Interviewer: What is the target?

Designer: A flavin reductase from Micromonosporaceae, possibly just one domain of it.

Interviewer: The binder is a nanobody, and both chains are numbered sequentially.

Target: MSGSRSHIPSRPLWYCHSCPGVPWPCPPARASLLAEYADDRTALAVYLGSNLYEALADLHRLRPNPGPDAAAVFARFLAWAVPPRAPYWPEGEPSRNQRP

Starting nanobody: QVQLVETGGGLVQAGGSLRLSCAASGNNIIVTFMGWYRQAPGKQRELVAAININGRPRYADSVQGRFTISRDNAKNAVYLQMNSLTPEDTAVYFCNAFVLYLDRDISYGFYWGQGTQVTVSS

Modelled complex:
């Protein structure tokens, strides 16, 4: 059915348009993005970084004091597709081993 | 590792201007977005301005029209031109950058500079 396949973000809160109450990227959006970018993970990372940028700006405008929890937004938007690099790891987030 | 080097802070009289600079150092990286935050004593750090890889800027309402963020992608640098400064702009200003590492496996990092003091006297 056509409407159930559109898993795009609804701004400014960035919930999934098709999954009530589910933050974007929802599980179907993640699967679709991994498939679409299977041959170019750098392009996927850049795309997710741009969405992360827009989401941080939207959420901060809605509630500037305190602003959004950046570590939580990073994990939500990017960590499922691109691992963090130690020793970057923000407050409380698990780190990835440092590459030699 | 990526390091952010900030310059340009200092003391200025109300109504004056300052220009902050920050450059990200590192090999095999893409700096996707960069920004400036500030923290006054006893307050939480707040977003001042940010700029995406495509040059699209965003500003806090409190600085809109007075501050201009820009970037130089060849230098991995970001700049904040601050005009019409008031004592309420007094804070430590921190640069940040979201970085993709392009070595064997792609990974990401988010980094803060050490901060630069901006003091606006009345």
């Amino acid at each position: 059915m056509s409407g159930s396949r559109s898993h795009i973000p609804s701004r400014p809160l960035w919930y999934c348009h098709s999954c009530p109450g589910v933050p974007w990227p929802c599980p179907p959006a993640r699967a679709s993005l991994l498939a679409e970018y299977a041959d170019d993970r750098t392009a996927l990372a850049v795309y997710l970084g741009s969405n992360l940028y827009e989401a941080l700006a939207d959420l901060h405008r809605l509630r500037p004091n305190p602003g959004p929890d950046a570590a939580a937004v990073f994990a939500r938007f990017l960590a499922w597709a691109v691992p963090p690099r130690a020793p970057y790891w923000p407050e409380g987030e698990p780190s990835r081993n440092q590459r030699p | 590792q990526v390091q952010l080097v900030e310059t340009g802070g200092g003391l200025v009289q109300a109504g004056g201007s300052l220009r902050l600079s920050c450059a990200a150092s590192g090999n095999n990286i893409i700096v996707t977005f960069m920004g400036w935050y500030r923290q006054a004593p006893g307050k939480q750090r707040e977003l001042v301005a940010a700029i995406n890889i495509n040059g699209r800027p965003r500003y806090a309402d409190s600085v809109q029209g007075r501050f201009t963020i820009s970037r130089d992608n060849a230098k991995n640098a970001v700049y904040l031109q601050m005009n019409s400064l008031t004592p309420e702009d007094t804070a430590v200003y921190f640069c940040n950058a979201f970085v993709l590492y392009l070595d064997r496996d792609i990974s990401y990092g988010f980094y803060w500079g050490q901060g630069t003091q901006v003091t606006v006297s009345s």

Where is the site?

Designer: Mainly on the target's helices spanning Arg41 to Arg61 and Phe74 to Leu78, plus the loop running to Arg85. All structures and binding changes here come from computation, not measurement.

Interviewer: The first round changes the nanobody by Phe33His + Phe98Tyr + Ile106Pro. Phe33, in CDR1, touches target Leu52, Tyr53 and Leu56. In CDR3, Phe98 touches target Leu52 and Leu78, and Ile106 meets Thr42 and Val82. How does predicted affinity change?

Designer: It falls sharply, and no reliable complex emerges. Polar groups may suit those leucines poorly, and proline could distort the loop, but the three effects can't be separated.

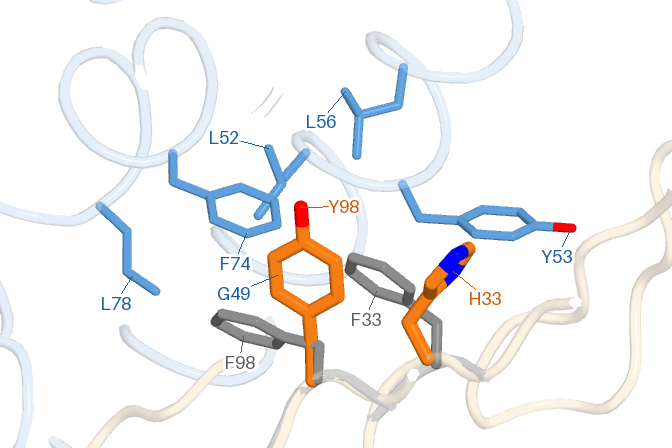
Phe33His and Phe98Tyr, overlaid on the earlier pose near target Leu52, Tyr53 and Leu78, with old side chains gray, new ones orange and target residues blue. Only one of the repeated predictions is pictured each time, with dashes for its possible hydrogen bonds; some don't hold up in repeat predictions, and the text doesn't count them.

Interviewer: Tell me what Phe33Leu + Ala50Arg does. Ala50, in CDR2, shares target Tyr53 with Phe33, touching it and hydrogen bonding through its backbone.

Designer: It greatly lowers predicted affinity, leaving the placement uncertain. Leucine may fill too little space, or arginine demand too much.

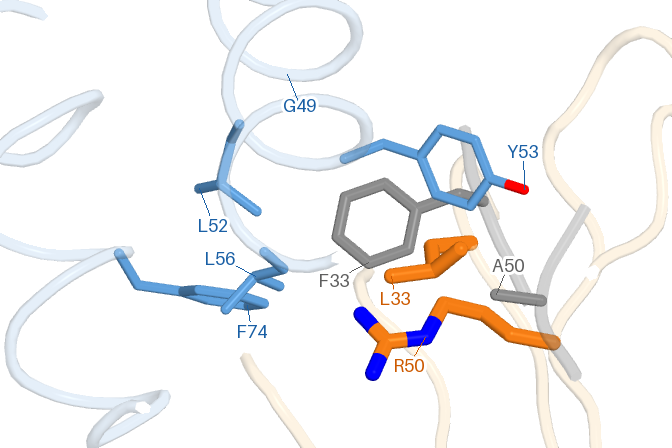
Phe33Leu and Ala50Arg beside target Leu52, Tyr53 and Leu56.

Interviewer: Ser107, in CDR3, rests against target Arg85. Following Ser107Phe, how does the binder compare?

Designer: It is predicted to bind better, and becomes the best design so far. Phe107 covers target Pro83 and Pro84 as well as Arg85, and binder Phe98 gains target Phe74. Aromatic rings stack well on prolines, which probably outweighs a few contacts lost elsewhere.

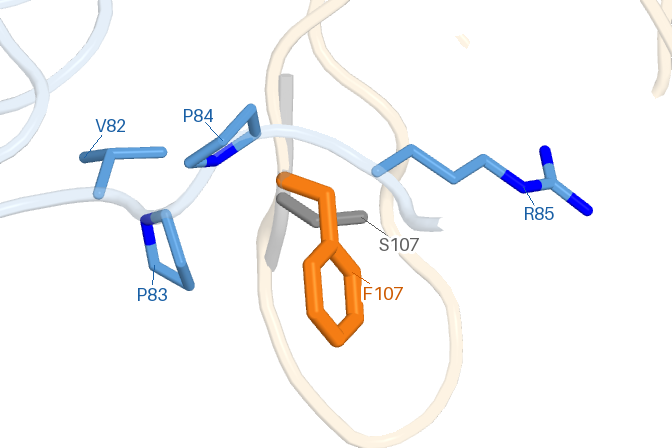
Ser107Phe beside target Pro83, Pro84 and Arg85.

Interviewer: Rate Ala50Val + Asn52Ser. Both CDR2 residues engage target Tyr53, and Asn52 hydrogen bonds to target Ser50.

Designer: Very harmful, the prediction says. Both replacements touch Tyr53, but the binder shifts, and their hydrogen bonds to Tyr53 and Ser50 disappear. This spot seems to need a precise fit.

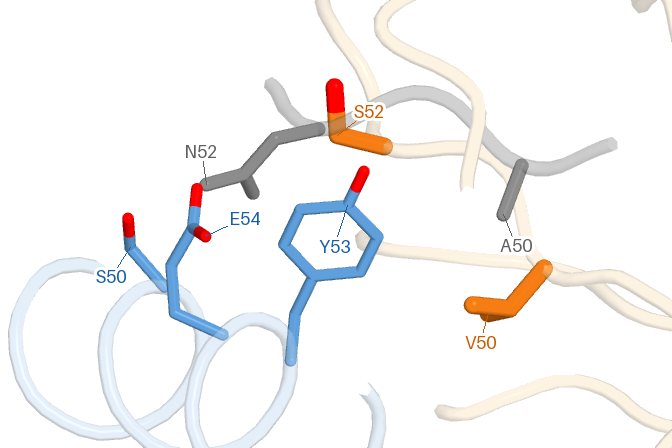
Ala50Val and Asn52Ser beside target Ser50, Tyr53 and Glu54.

Interviewer: Binder Phe98 now touches target Leu52, Phe74 and Leu78. What is the impact of Phe98Val?

Designer: Predicted binding strength drops steeply, with no dependable pose. Valine is hydrophobic too, but probably too short to bridge those three side chains.

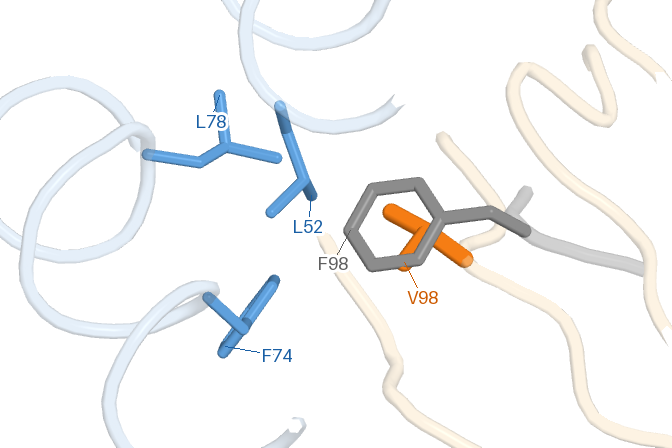
Phe98Val beside target Leu52, Phe74 and Leu78.

Interviewer: Ile30, in CDR1, only grazes target Thr42 and Val46. Is Ile30Asp enhancing, neutral or detrimental?

Designer: Strongly detrimental in the model, which finds no convincing complex. Such light contacts hardly explain that, though a charge beside Val46 may be costly.

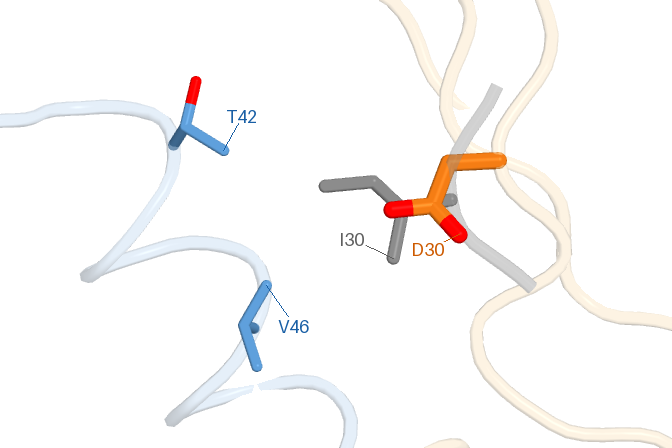
Ile30Asp beside target Thr42 and Val46.

Interviewer: Next is Leu102Arg + Tyr108Leu, in CDR3. Leu102 brushes target Thr42. Tyr108 lies against target Phe74, Leu78, Ala79, Val82, Pro83 and Pro84, with backbone hydrogen bonds to Pro83 and Arg85. Describe the change.

Designer: Predicted affinity falls a long way, and the pose is unresolved. I suspect the loss of tyrosine's broad ring, although the arginine could contribute.

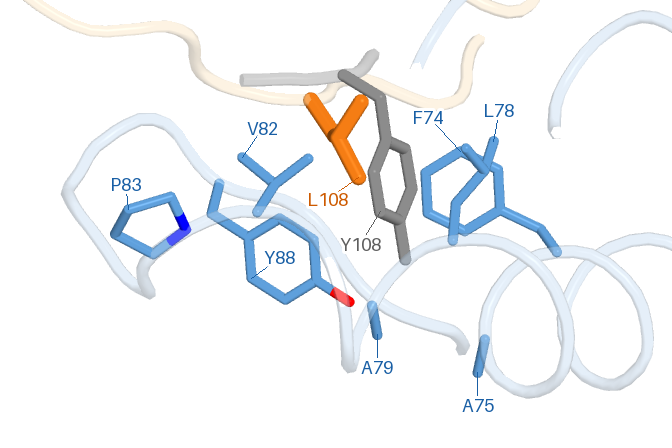
Tyr108Leu beside target Phe74, Leu78, Val82 and Pro83.

Interviewer: What does Phe33Arg + Phe98Ile do, at the two rings touching target Leu52?

Designer: It lowers predicted affinity severely, with no credible docking. One puts charge on a hydrophobic patch and the other shortens the reach across it. Either could be responsible.

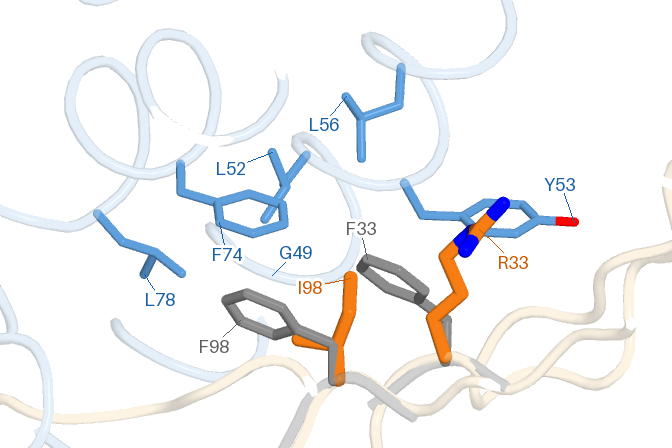
Phe33Arg and Phe98Ile, overlaid on the earlier pose near target Leu52, Tyr53, Phe74 and Leu78.

Interviewer: Take Asn52Asp + Ile106Val + Tyr111Phe. Asn52 engages target Ser50 and Tyr53, Ile106 touches Thr42 and Val82, and Tyr111, in CDR3, skims Arg85. How does that compare with the best design so far?

Designer: It is expected to bind far worse, and the pose moves. Val106 keeps its partners and adds target Arg41, while Phe111 makes no lasting contact. Asp52 loses the bond to target Ser50 and sits near negative Glu54, so repulsion is a plausible contributor.

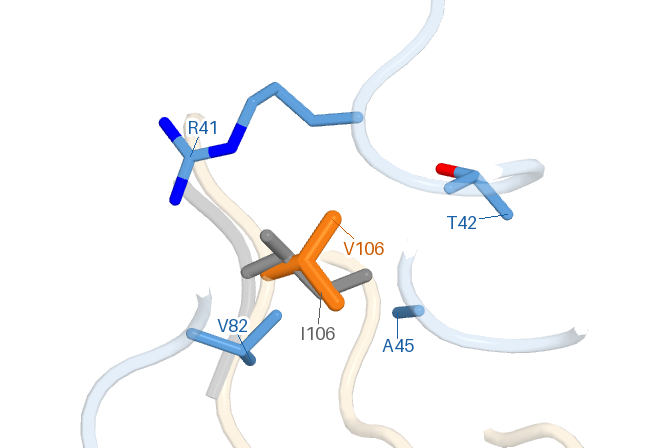
Ile106Val beside target Arg41, Thr42 and Val82.

Interviewer: Rate Phe33Tyr + Phe98Ala + Phe107Asp. These rings cover the target's Leu52 and Tyr53 patch, Phe74 and Leu78, and Pro83 to Arg85.

Designer: Most likely very harmful, as no trustworthy complex is predicted. Two rings vanish and the third gains a hydroxyl, so much hydrophobic packing is probably lost.

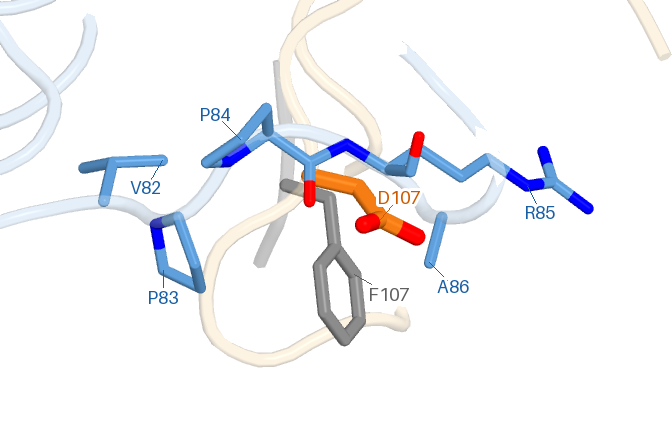
Phe107Asp, overlaid on the earlier pose near target Pro83, Pro84 and Arg85.

Interviewer: And the impact of Phe33Tyr alone, against target Leu52, Tyr53 and Leu56?

Designer: Computed binding strength decreases drastically, again without a settled pose. One hydroxyl is enough, suggesting a snug hydrophobic site with no room or partner for it.

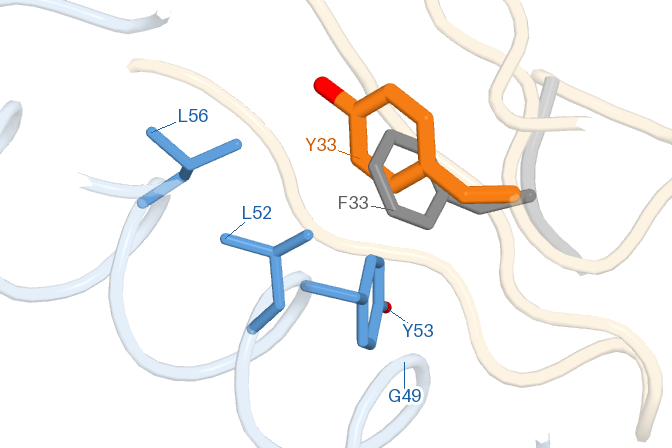
Phe33Tyr beside target Leu52, Tyr53 and Leu56.

Interviewer: Classify Leu100Trp + Tyr101Asp, in CDR3. Leu100 sits on target Ala45 and Val46, and Tyr101 on Arg85.

Designer: Heavily detrimental by prediction, with no clear placement. Tryptophan may be too bulky against that helix, but the aspartate's part is unknown.

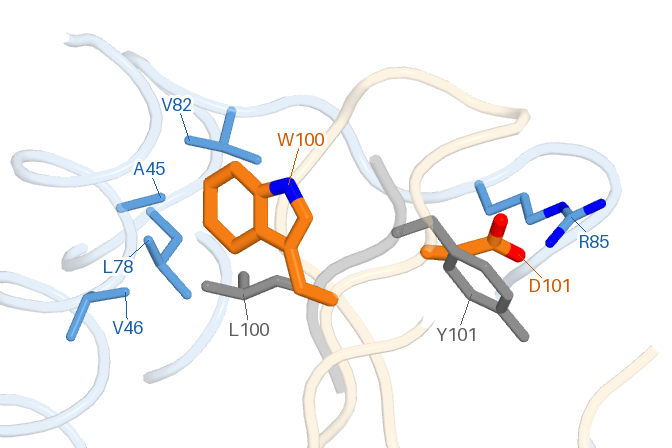
Leu100Trp and Tyr101Asp, overlaid on the earlier pose near target Ala45, Val46 and Arg85.

Interviewer: Now Arg56Lys + Arg58Tyr + Arg104Gly. Arg56 and Arg58, in CDR2, both engage target Tyr53 and form salt bridges with Glu54, but lie near target Arg11. Arg58 also touches target Ala57 and is close to Arg61. Arg104, in CDR3, has no steady partner. What happens to predicted affinity?

Designer: It rises, making this the best design so far. Lys56 keeps the old contacts, and Gly104 has none. Tyr58 lies along target Ala57, His60 and Arg61, hydrogen bonding to Tyr53, His60 and the Arg61 backbone. The binder's framework Asp61 gains a salt bridge with target Arg61. Less repulsion and more packing at position 58 seem the likeliest cause, though it isn't isolated.

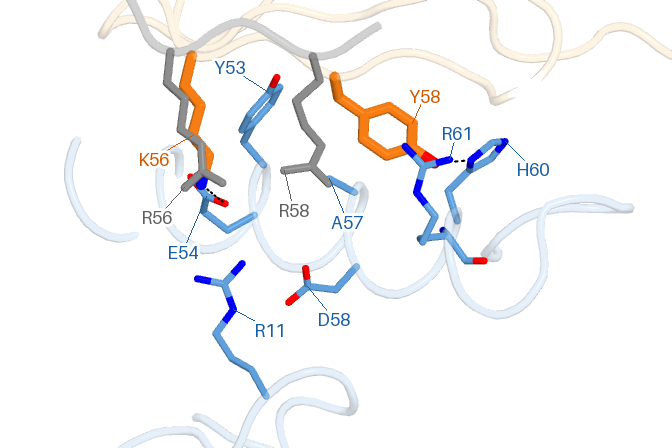
Arg56Lys and Arg58Tyr beside target Arg11, Glu54, His60 and Arg61.

Interviewer: Tell me what Phe33Val + Lys56Asn + Phe110Tyr does. Phe33 sits in its leucine and tyrosine patch, Lys56 pairs with target Glu54, and Phe110, in CDR3, touches target Phe74.

Designer: It cuts predicted affinity sharply, and no firm pose appears. Losing Phe33 fits the earlier pattern, but removing the lysine's charge or adding a hydroxyl could also matter.

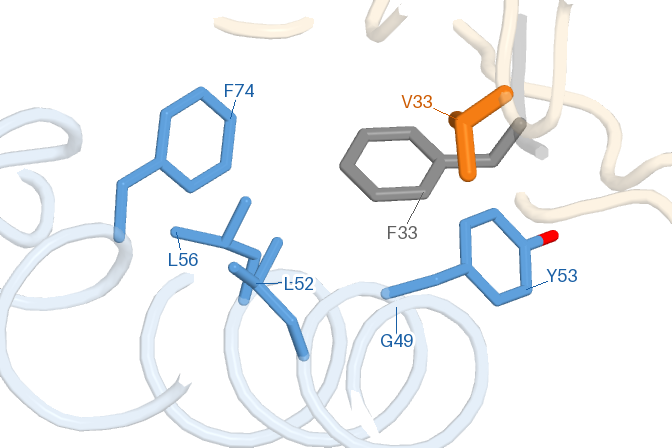
Phe33Val beside target Leu52, Tyr53 and Leu56.

Interviewer: Binder Asn52 still bonds to target Ser50 and touches Tyr53. Following Asn52Gln, how does the design compare?

Designer: It is predicted to bind much worse. Yet Gln52 keeps both partners and adds a hydrogen bond to target Glu54, while binder Tyr58 loses its bond to the target Arg61 backbone. The contacts don't explain so large a drop.

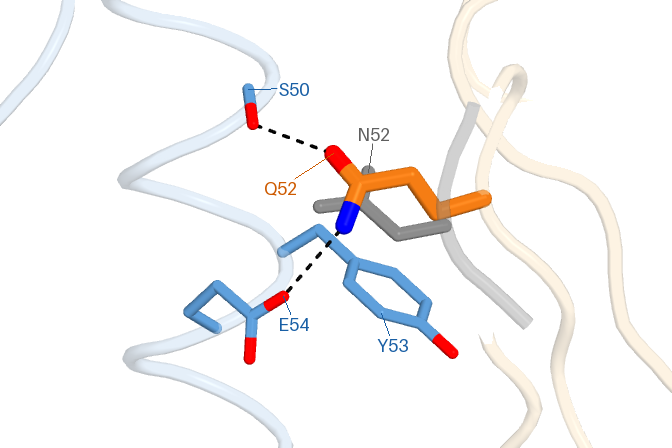
Asn52Gln beside target Ser50, Tyr53 and Glu54.

Interviewer: Rate Tyr101Asn, where the binder's tyrosine leans on target Arg85.

Designer: Neutral, most likely, by the model, so it isn't kept. Asn101 has no regular partner and the pose shifts. Binder Ile30 and Thr32 gain target Val46 and Gly49, while binder Phe33, Leu100 and Ile106 each lose a contact. The tyrosine looks dispensable.

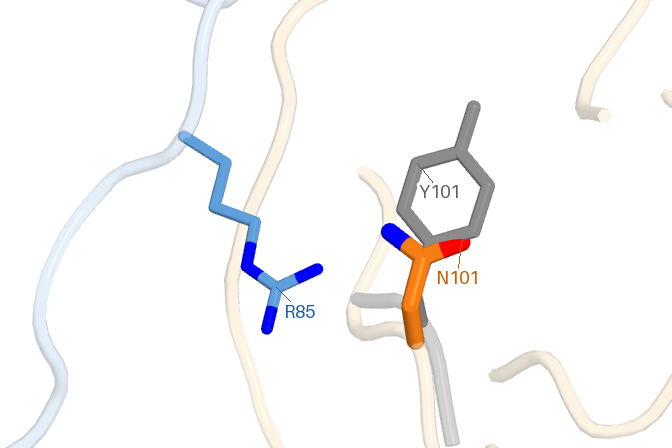
Tyr101Asn beside target Arg85.

Interviewer: Identify the impact of Tyr58Glu + Phe107Trp. Tyr58 engages target Tyr53, Ala57, His60 and Arg61, and Phe107 covers Pro83 to Arg85.

Designer: Modelled binding strength decreases greatly, and the binder repositions. Trp107 keeps the same partners. Glu58 forms a salt bridge with target Arg61, but loses the tyrosine's hydrogen bonds and approaches Glu54. With both charges nearby, a neutral residue may suit this position best, though tryptophan could share the blame.

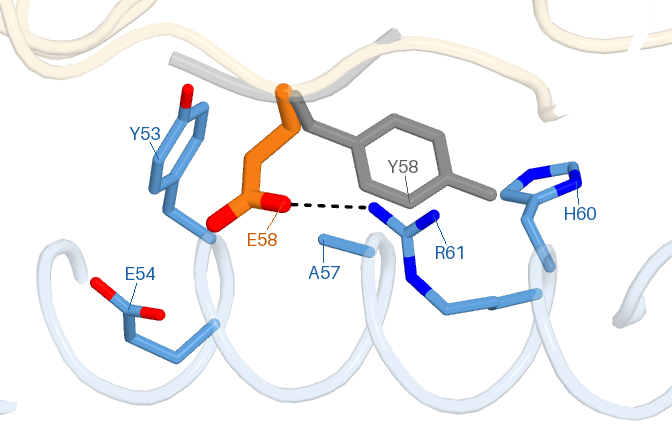
Tyr58Glu beside target Glu54, His60 and Arg61.

Interviewer: Classify Thr32Val + Tyr101Asn. Thr32, in CDR1, has no consistent contact, and Tyr101 touches target Arg85.

Designer: Enhancing, according to the prediction, and both are kept. Val32 settles on target Gly49, binder Ile30 meets Val46, and binder Asn52 adds packing and a hydrogen bond to target Ser50. Asn101 remains unengaged. Since Tyr101Asn alone is neutral, valine probably supplies the gain, its methyl groups suiting the flat spot glycine leaves on the helix.

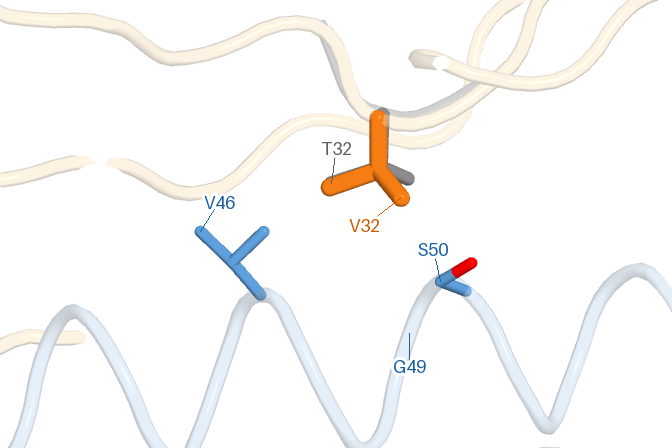
Thr32Val beside target Val46, Gly49 and Ser50.

Interviewer: Which design is best overall?

Designer: That one, carrying Thr32Val + Arg56Lys + Arg58Tyr + Tyr101Asn + Arg104Gly + Ser107Phe. It is predicted to bind far better than the start, with a confidently modelled interface.

Final nanobody: QVQLVETGGGLVQAGGSLRLSCAASGNNIIVVFMGWYRQAPGKQRELVAAININGKPYYADSVQGRFTISRDNAKNAVYLQMNSLTPEDTAVYFCNAFVLNLDGDIFYGFYWGQGTQVTVSS

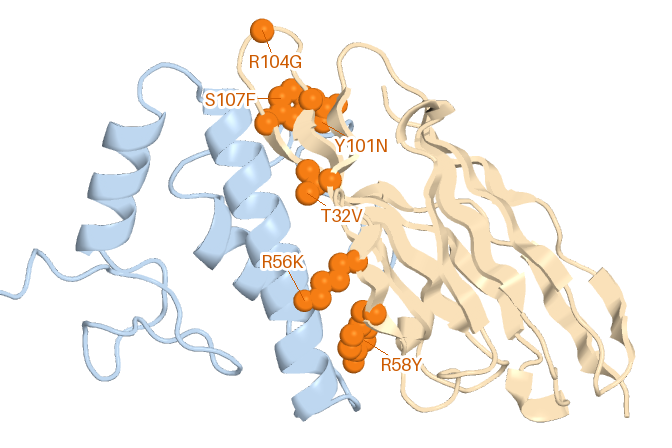
The whole final complex, target pale blue and binder pale orange, with side chains that differ from the start as orange spheres.

Interviewer: So what does this target want from a binder?

Designer: The predictions favor a hydrophobic center, with binder Phe33 and Phe98 over target Leu52, Tyr53, Leu56, Phe74 and Leu78. They favor aromatic rings at binder positions 107 and 108 along the target's proline loop, and aliphatic side chains at 30, 32 and 100 against the helix bearing Ala45, Val46 and Gly49. In CDR2, the preferred set is small Ala50, Asn52 bonding to target Ser50, a positive residue at 56 for target Glu54, and neutral Tyr58 beside target His60 and Arg61. Preferences seen only in combined substitutions are less certain.

They argue against a hydroxyl at binder position 33, a smaller side chain at 98, a negative charge at 30, and even a slightly longer amide at 52.